User: The target is the DNA mismatch repair protein MutS from Eubacteriales, possibly just one domain of it.

Target sequence: MLQNPRKTTVEINLHGLTTADAKRKLEQFLSRLPASVTEVIVIHGYHGGQALGNMVRQRLKHPRIRAKILCLNPGETRLLLSPPARPHSK

Starting binder sequence: GEEEYLSLFEDPEDARLFREAMRRLPRRSLRRLRRQIERNFEIAREADYRELARRLARELAAFVEGPPPPGSKDLSGWQAGRALYERALEEERQ

The predicted pose of the binder on its target:
Amino acid sequence: MLQNPRKTTVEINLHGLTTADAKRKLEQFLSRLPASVTEVIVIHGYHGGQALGNMVRQRLKHPRIRAKILCLNPGETRLLLSPPARPHSK
Amino acid sequence: GEEEYLSLFEDPEDARLFREAMRRLPRRSLRRLRRQIERNFEIAREADYRELARRLARELAAFVEGPPPPGSKDLSGWQAGRALYERALEEERQ
């Protein structure tokens, strides 16, 4: 049996949220993700303004974020994740 | 330069797509976008994440060619990015 790559991508949609609410939601989401998740696609939109995208790309900080991949689609940003700094207990 | 990233591509076609797409990018009019594209490939190289580099190169090639990638879910976002790219090309010619 071929072994699957250890890559798991999840999405989160921030559309319709204020910048403050979106930041809080995304931080909480990142803190709860399993170690097996390696990428997050953040959908934040473009046509309703750029405040969410700017927050994600320029101001968001979190220990799980290894790097931010700015997509050619300006309504999305991809986060490359590192393993959690502290394992969560079961 | 872009030569630093060619070792990320095991398939010569992916390397060709990457080089062609990078040559078609505006050199001055979208400096932030170009720097971010280059930073994205640097991130993939530092992580030795060859699958990401392949996906990034194919997305870039599709973006430069014009049609949205198969399975694109945010068509309006892609169209907005294309409009910015096309405007930058026009500015570069002037």

Expert: All structures and outcomes here are computed rather than measured, with each effect judged by how a structure prediction model scores the interface.

User: What does Q36->D + L60->F do to the starting binder?

Expert: The variant is inferior by the score. In the starting design, our reference, Q36 in helix 3 rests against target L70, and L60 in helix 4 against target L72. The variant cannot be placed reliably on the target. A charge beside one leucine or a bulky ring beside the other could be responsible.

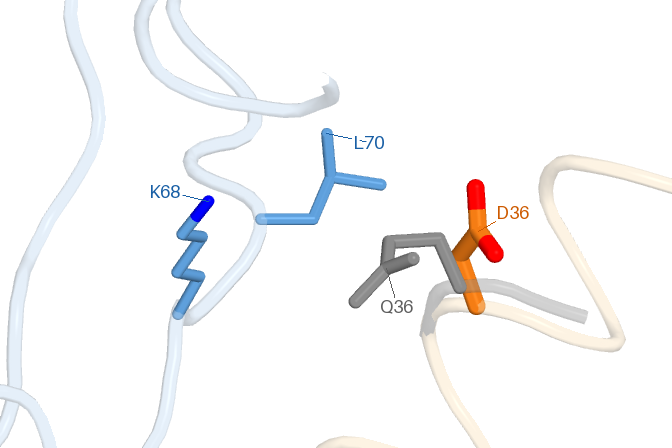
Q36->D near target K68 and L70, with the old side chain in gray, the new one in orange and target residues in blue. These views use one predicted model apiece and draw its polar contacts as dashes; a bond that most other predictions lack is treated as absent in the text.

User: And G77->A, in helix 5?

Expert: The score is essentially level, so the reference stays. Glycine only grazes target H47, N73 and P74, while alanine sets its methyl group against P74. There seems to be room for it, but little reward.

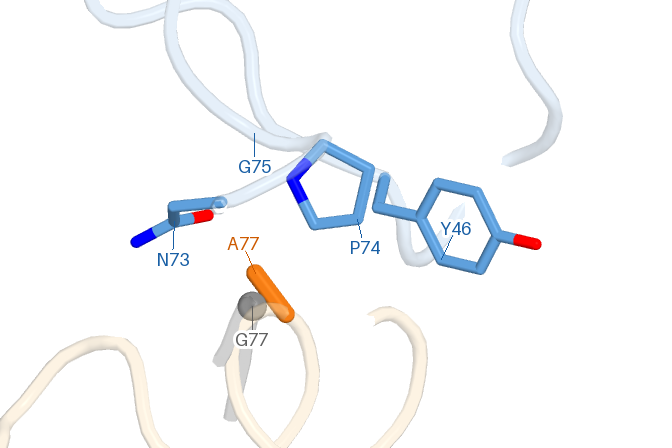
G77->A beside target Y46, N73, P74 and G75.

User: How does L56->K fare?

Expert: By the score, it is inferior. L56 in helix 4 only brushes target I69, yet with lysine the binding position becomes uncertain. A charge may be unwelcome by this hydrophobic residue, or the leucine may support the binder's own fold.

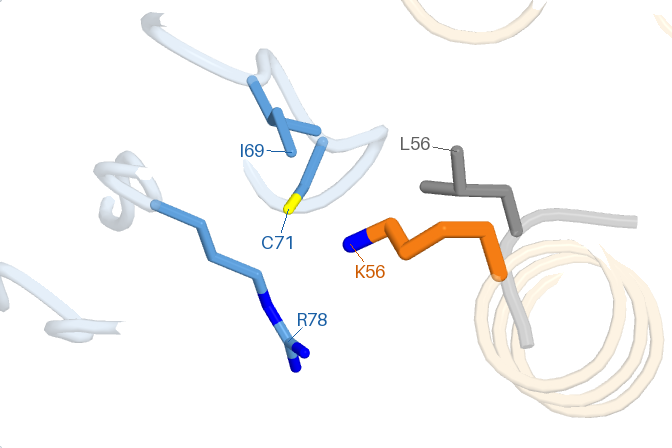
L56->K with target I69, C71 and R78.

User: What about R45->P?

Expert: This variant is far inferior by the score. R45 has no lasting contact with the target, but the variant has no dependable docked position. Proline lacks a backbone NH and probably distorts helix 3, which carries several interface residues.

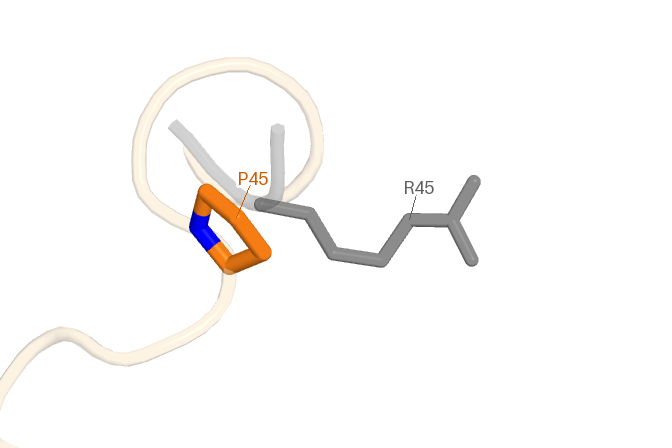
R45->P, with no target residue close enough to draw.

User: What happens with L33->M + N40->K, both in helix 3?

Expert: The score marks the pair as far inferior. L33 lies at the fringe of target L72, whereas N40 sits against target I69 and hydrogen bonds to the backbone of L70. No clear arrangement emerges for the variant. Losing the short amide is a plausible cause, though the methionine may contribute.

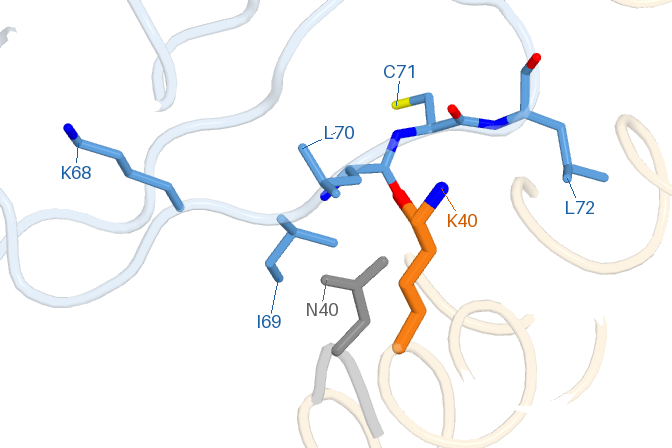
N40->K facing target K68, I69, L70, C71 and L72.

User: And E59->D + G77->R?

Expert: It is inferior by the score. E59 in helix 4 forms a salt bridge with target R78, and G77 lies close to target P74. After the change, the model cannot settle on a complex. Aspartate keeps the charge but shortens the reach, and arginine adds much more bulk than alanine did, so either could matter.

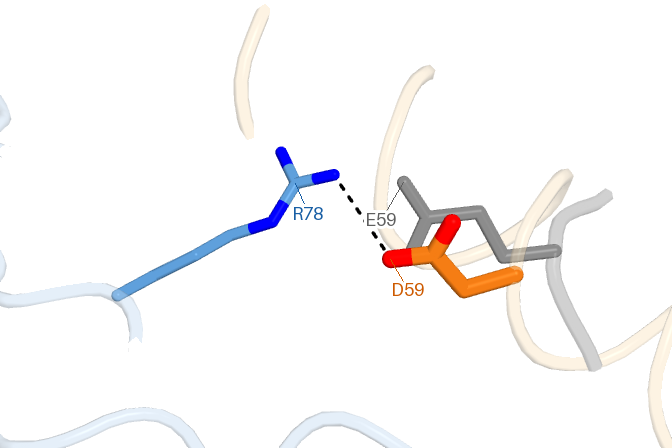
E59->D and target R78.

User: What comes of L33->V + G81->A?

Expert: The variant is far superior by the score and becomes the reference. Before and after, position 33 only skims target L72, and position 81 in helix 5 skims target L72 and P74.

The contacts change elsewhere. Binder Q36 gains a hydrogen bond to the backbone of target C71. Binder E59 gives up its salt bridge with target R78, lies against C71 and hydrogen bonds to the backbone of L72, while binder L60 eases away from L72. A smaller residue at 33 and a better helix former at 81 may help the binder seat itself, but neither can be credited alone.

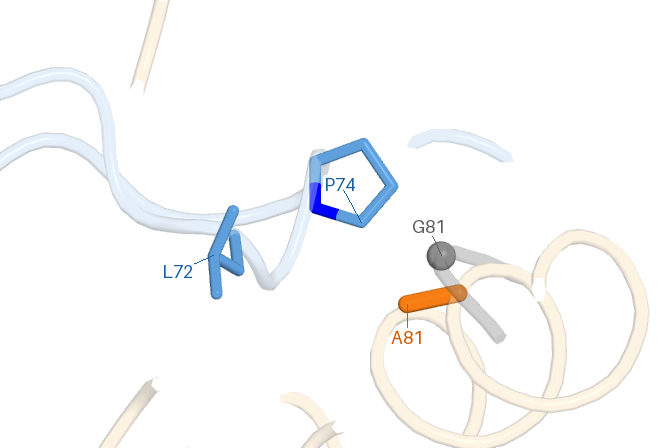
G81->A near target L72 and P74.

User: On that reference, what does N40->Q + W78->D do?

Expert: By the score it is far inferior, and its placement is unresolved. N40 supplied the hydrogen bond to the backbone of target L70, while binder W78 in helix 5 lay against target N73 and bonded to it through the main chain. Glutamine may be too long for the first role, and aspartate removes a large aromatic surface from the second.

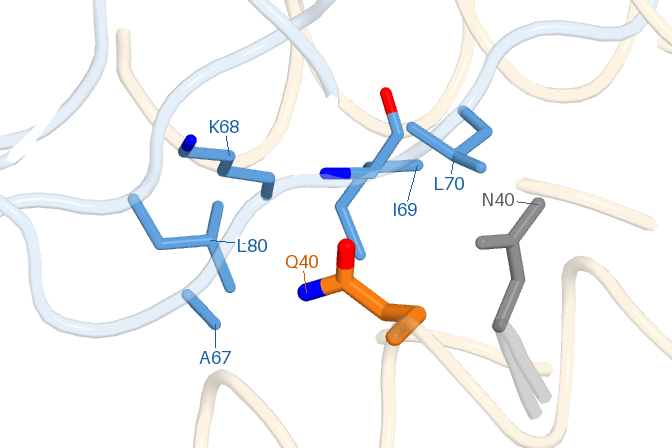
N40->Q laid onto the earlier design's pose, with target A67, K68, I69, L70 and L80.

User: What about E59->G?

Expert: That is far inferior by the score. Glutamate touched target C71 and L72 and bonded to the L72 backbone, whereas glycine keeps no consistent contact. The binder shifts, and its Y49 loses a hydrogen bond to target E39. This suggests that the glutamate helps position the whole interface, though glycine may also loosen the helix.

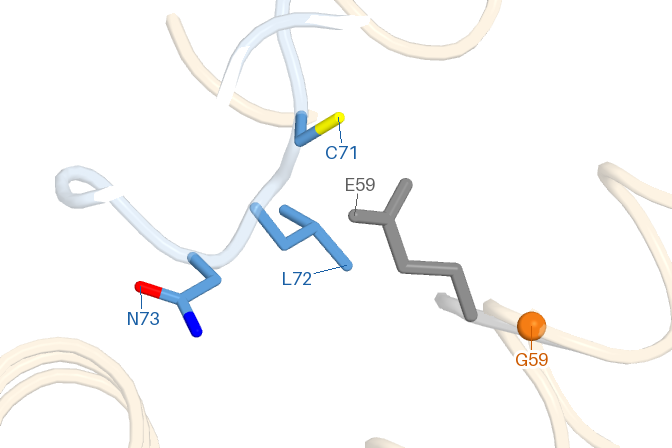
E59->G opposite target C71, L72 and N73.

User: And L52->E + E59->R?

Expert: The pair comes out far inferior by the score, with no trustworthy docking. L52 in helix 4 covered target I69, so glutamate brings a charge to a hydrophobic contact. Arginine at 59 reverses the charge of the side chain bonded to the backbone of target L72. This variant cannot separate the two effects.

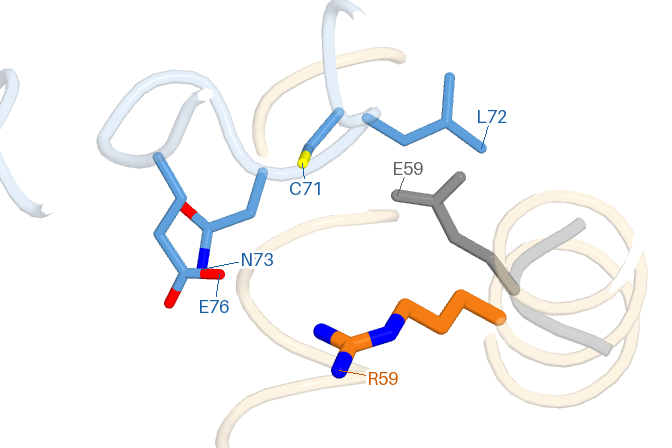
E59->R laid onto the earlier design's pose, with target C71, L72, N73 and E76.

User: How does R39->H in helix 3 compare?

Expert: It is far superior by the score and is carried forward into the reference. Arginine made no persistent contact. Histidine hydrogen bonds to the backbone of target K68 and leans on L70, so its compact polar ring seems to suit a spot offering both backbone and hydrophobic surface.

Binder N40 also gains contact with target L70, binder K73 with target I41, and the backbone of binder S76 bonds to target H47. In exchange, binder Q36 loses its hydrogen bonds to the backbone of target L70 and C71, and binder I37 draws back from target L72.

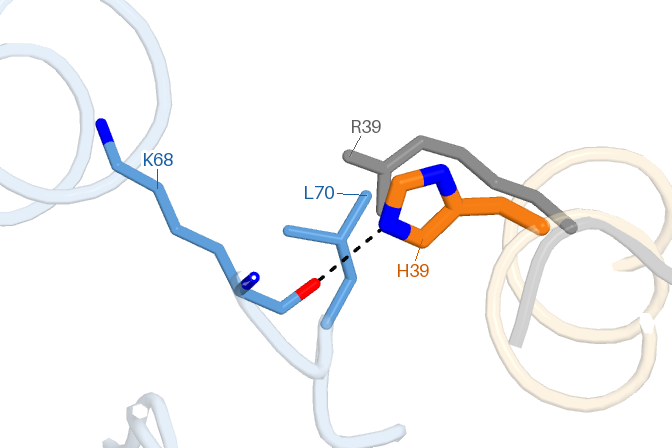
R39->H beside target K68 and L70.

User: What does S76->Q do in helix 5?

Expert: The score barely moves, and serine is kept. The main-chain hydrogen bond to target H47 gives way to a faint touch, while binder R55 gains contact with target K7. That hydrogen bond appears dispensable, or its loss is offset.

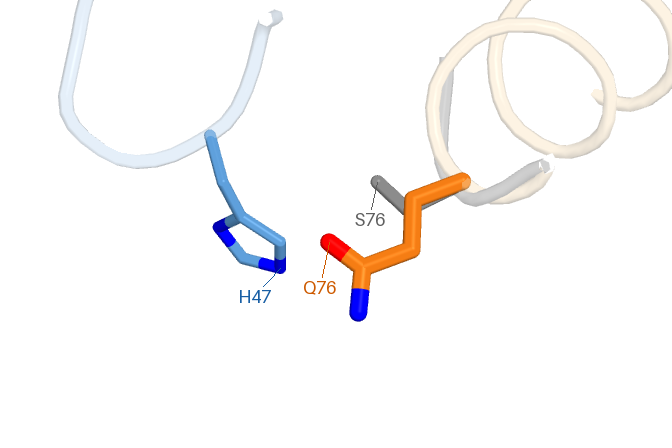
S76->Q next to target H47.

User: And L60->W?

Expert: The variant is far inferior by the score. Leucine now only grazes target L72, but with tryptophan there is no well-defined complex. Together with the earlier pair containing phenylalanine, this suggests too little room for an aromatic ring, at the interface or within the binder.

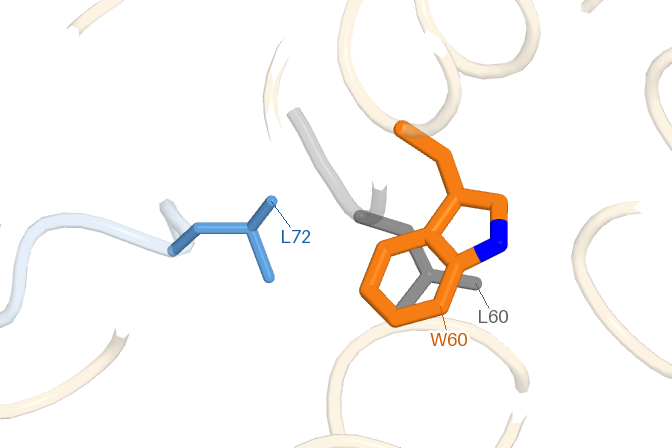
L60->W near target L72.

User: What about E59->R by itself?

Expert: On its own, it is far inferior by the score and leaves the docking uncertain. Glutamate can accept a hydrogen bond from the backbone of target L72, whereas arginine's side chain is a donor and is longer. This mutation could therefore account for the earlier loss without L52->E.

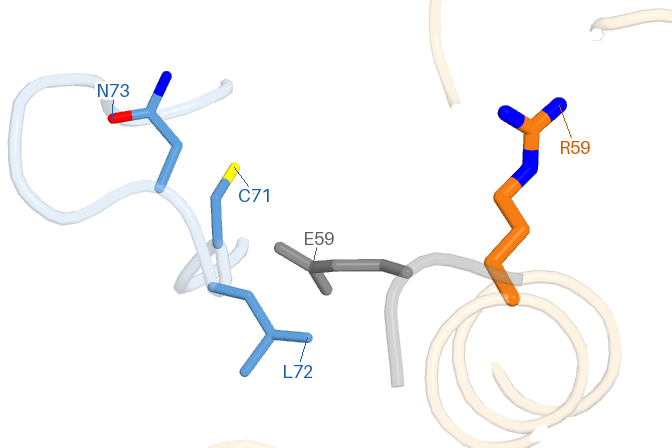
E59->R facing target C71, L72 and N73.

User: And E59->F?

Expert: Phenylalanine is also far inferior by the score, with no reliable placement. Its ring might seem suited to target C71 and L72, but it cannot make glutamate's bond to the backbone. The site appears to need a hydrogen bond acceptor with the right reach.

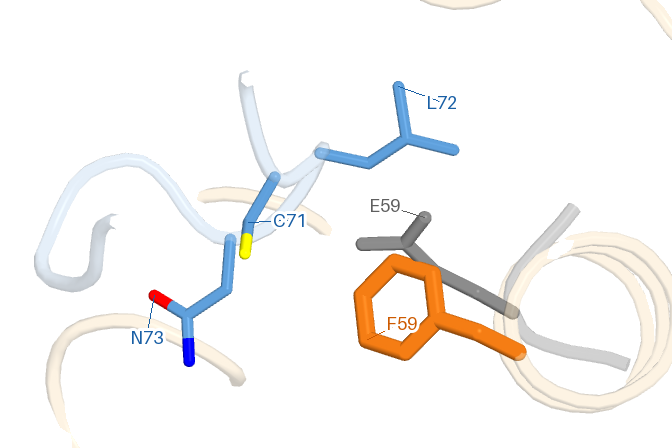
E59->F facing target C71, L72 and N73.

User: How does I37->A in helix 3 do?

Expert: It is inferior by the score. Isoleucine touches target L72 lightly, and alanine has no regular contact. So small a contact hardly explains the drop, and the side chain may also brace the binder's helices.

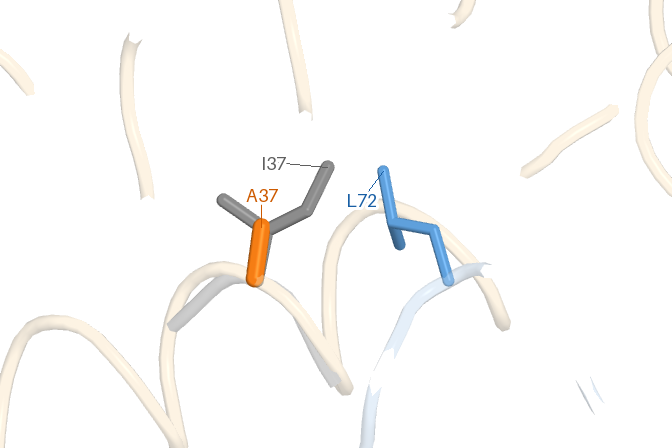
I37->A near target L72.

User: What happens with N40->Y?

Expert: The score rates it far inferior. Asparagine fits against target I69 and L70 while bonding to the L70 backbone, and with tyrosine the model finds no convincing fit. Like lysine and glutamine in the earlier pairs, tyrosine is longer, which points to a tight site suited to a short amide.

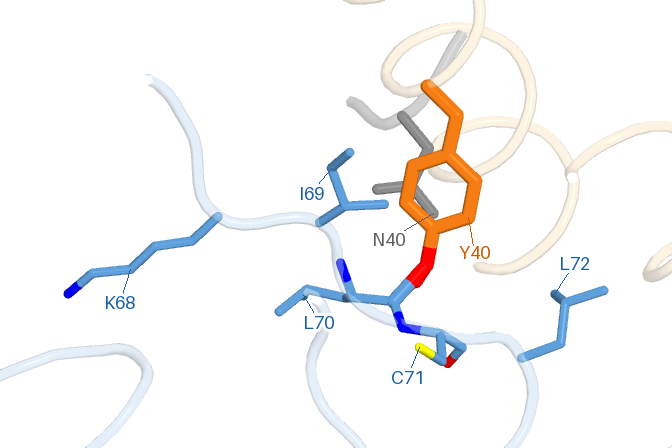
N40->Y with target K68, I69, L70, C71 and L72.

User: And I37->V?

Expert: The variant is about equal by the score, so isoleucine stays. Valine keeps the light touch on target L72. Set against alanine, it suggests that a branched hydrophobic side chain is enough here.

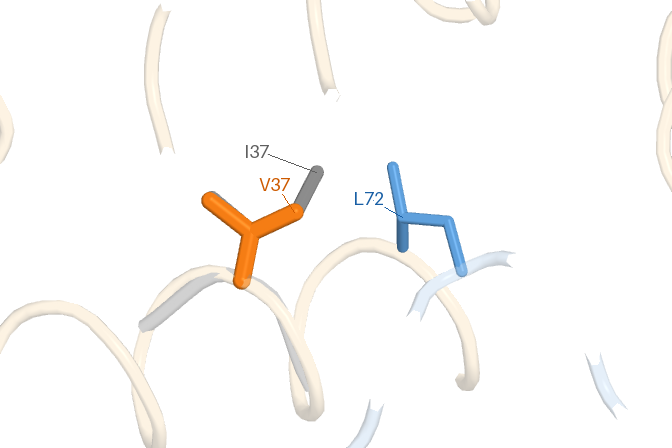
I37->V near target L72.

User: What does I43->L + W78->Y do?

Expert: Though both mutations are conservative, the variant is far inferior by the score. Binder I43 in helix 3 meets target A67 and I69, but leucine keeps only A67. Tyrosine retains both of tryptophan's interactions with target N73.

Elsewhere, binder Y49 loses target E39 and L80, and binder E59 loses target C71. New contacts from binder I37 to target L72 and binder A81 to target P74 do not compensate. The altered shape at 43 is a plausible cause, but the smaller ring at 78 cannot be ruled out.

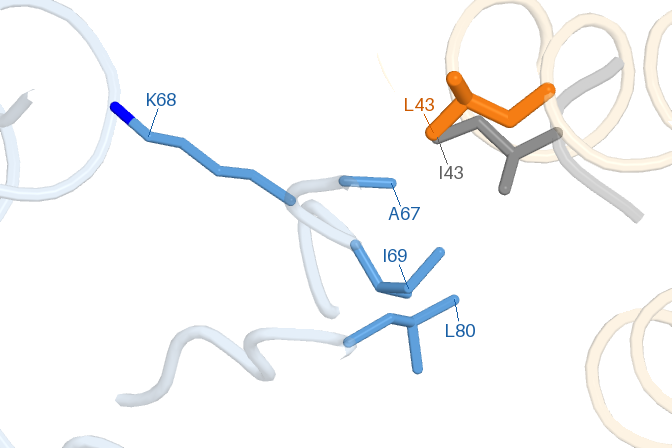
I43->L with target A67, K68, I69 and L80.

User: Which design is best overall, and what does this target want from a binder?

Expert: The best carries L33->V + R39->H + G81->A. It is far superior to the start by the score, and its interface is predicted with confidence.

Final binder sequence: GEEEYLSLFEDPEDARLFREAMRRLPRRSLRRVRRQIEHNFEIAREADYRELARRLARELAAFVEGPPPPGSKDLSGWQAARALYERALEEERQ

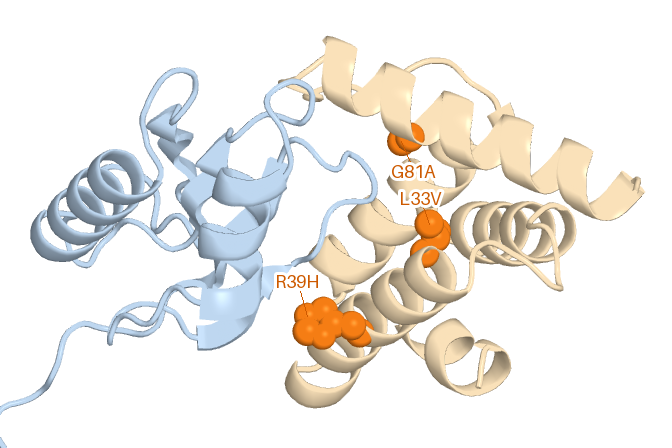
The whole final complex, with the target in pale blue, the binder in pale orange and side chains that differ from the start as orange spheres.

The predictions favor a binder that follows the target from A67 to N73, bonding to its backbone while covering its hydrophobic side chains. Single mutations give the clearest support to three binder positions: histidine at 39 for the backbone of target K68, asparagine at 40 for that of L70, and glutamate at 59 for that of L72.

Around these, the modelled binder places hydrophobic I43 and L52 on target I69, F63 on target L72 and W78 on target N73. Binder Y49 and R55 engage target E39, and binder E51 and K73 form salt bridges with target K7 and E11, respectively. None of these is tested alone.

The predictions also favor keeping valine at binder position 33 together with alanine at 81, isoleucine or valine at 37, and leucine at 56 and 60. Glutamine at 76 and alanine at 77 are tolerated without gain. They argue against longer side chains at 40, replacing the glutamate at 59, a positive charge at 56, aromatic bulk at 60 and proline at 45 in helix 3.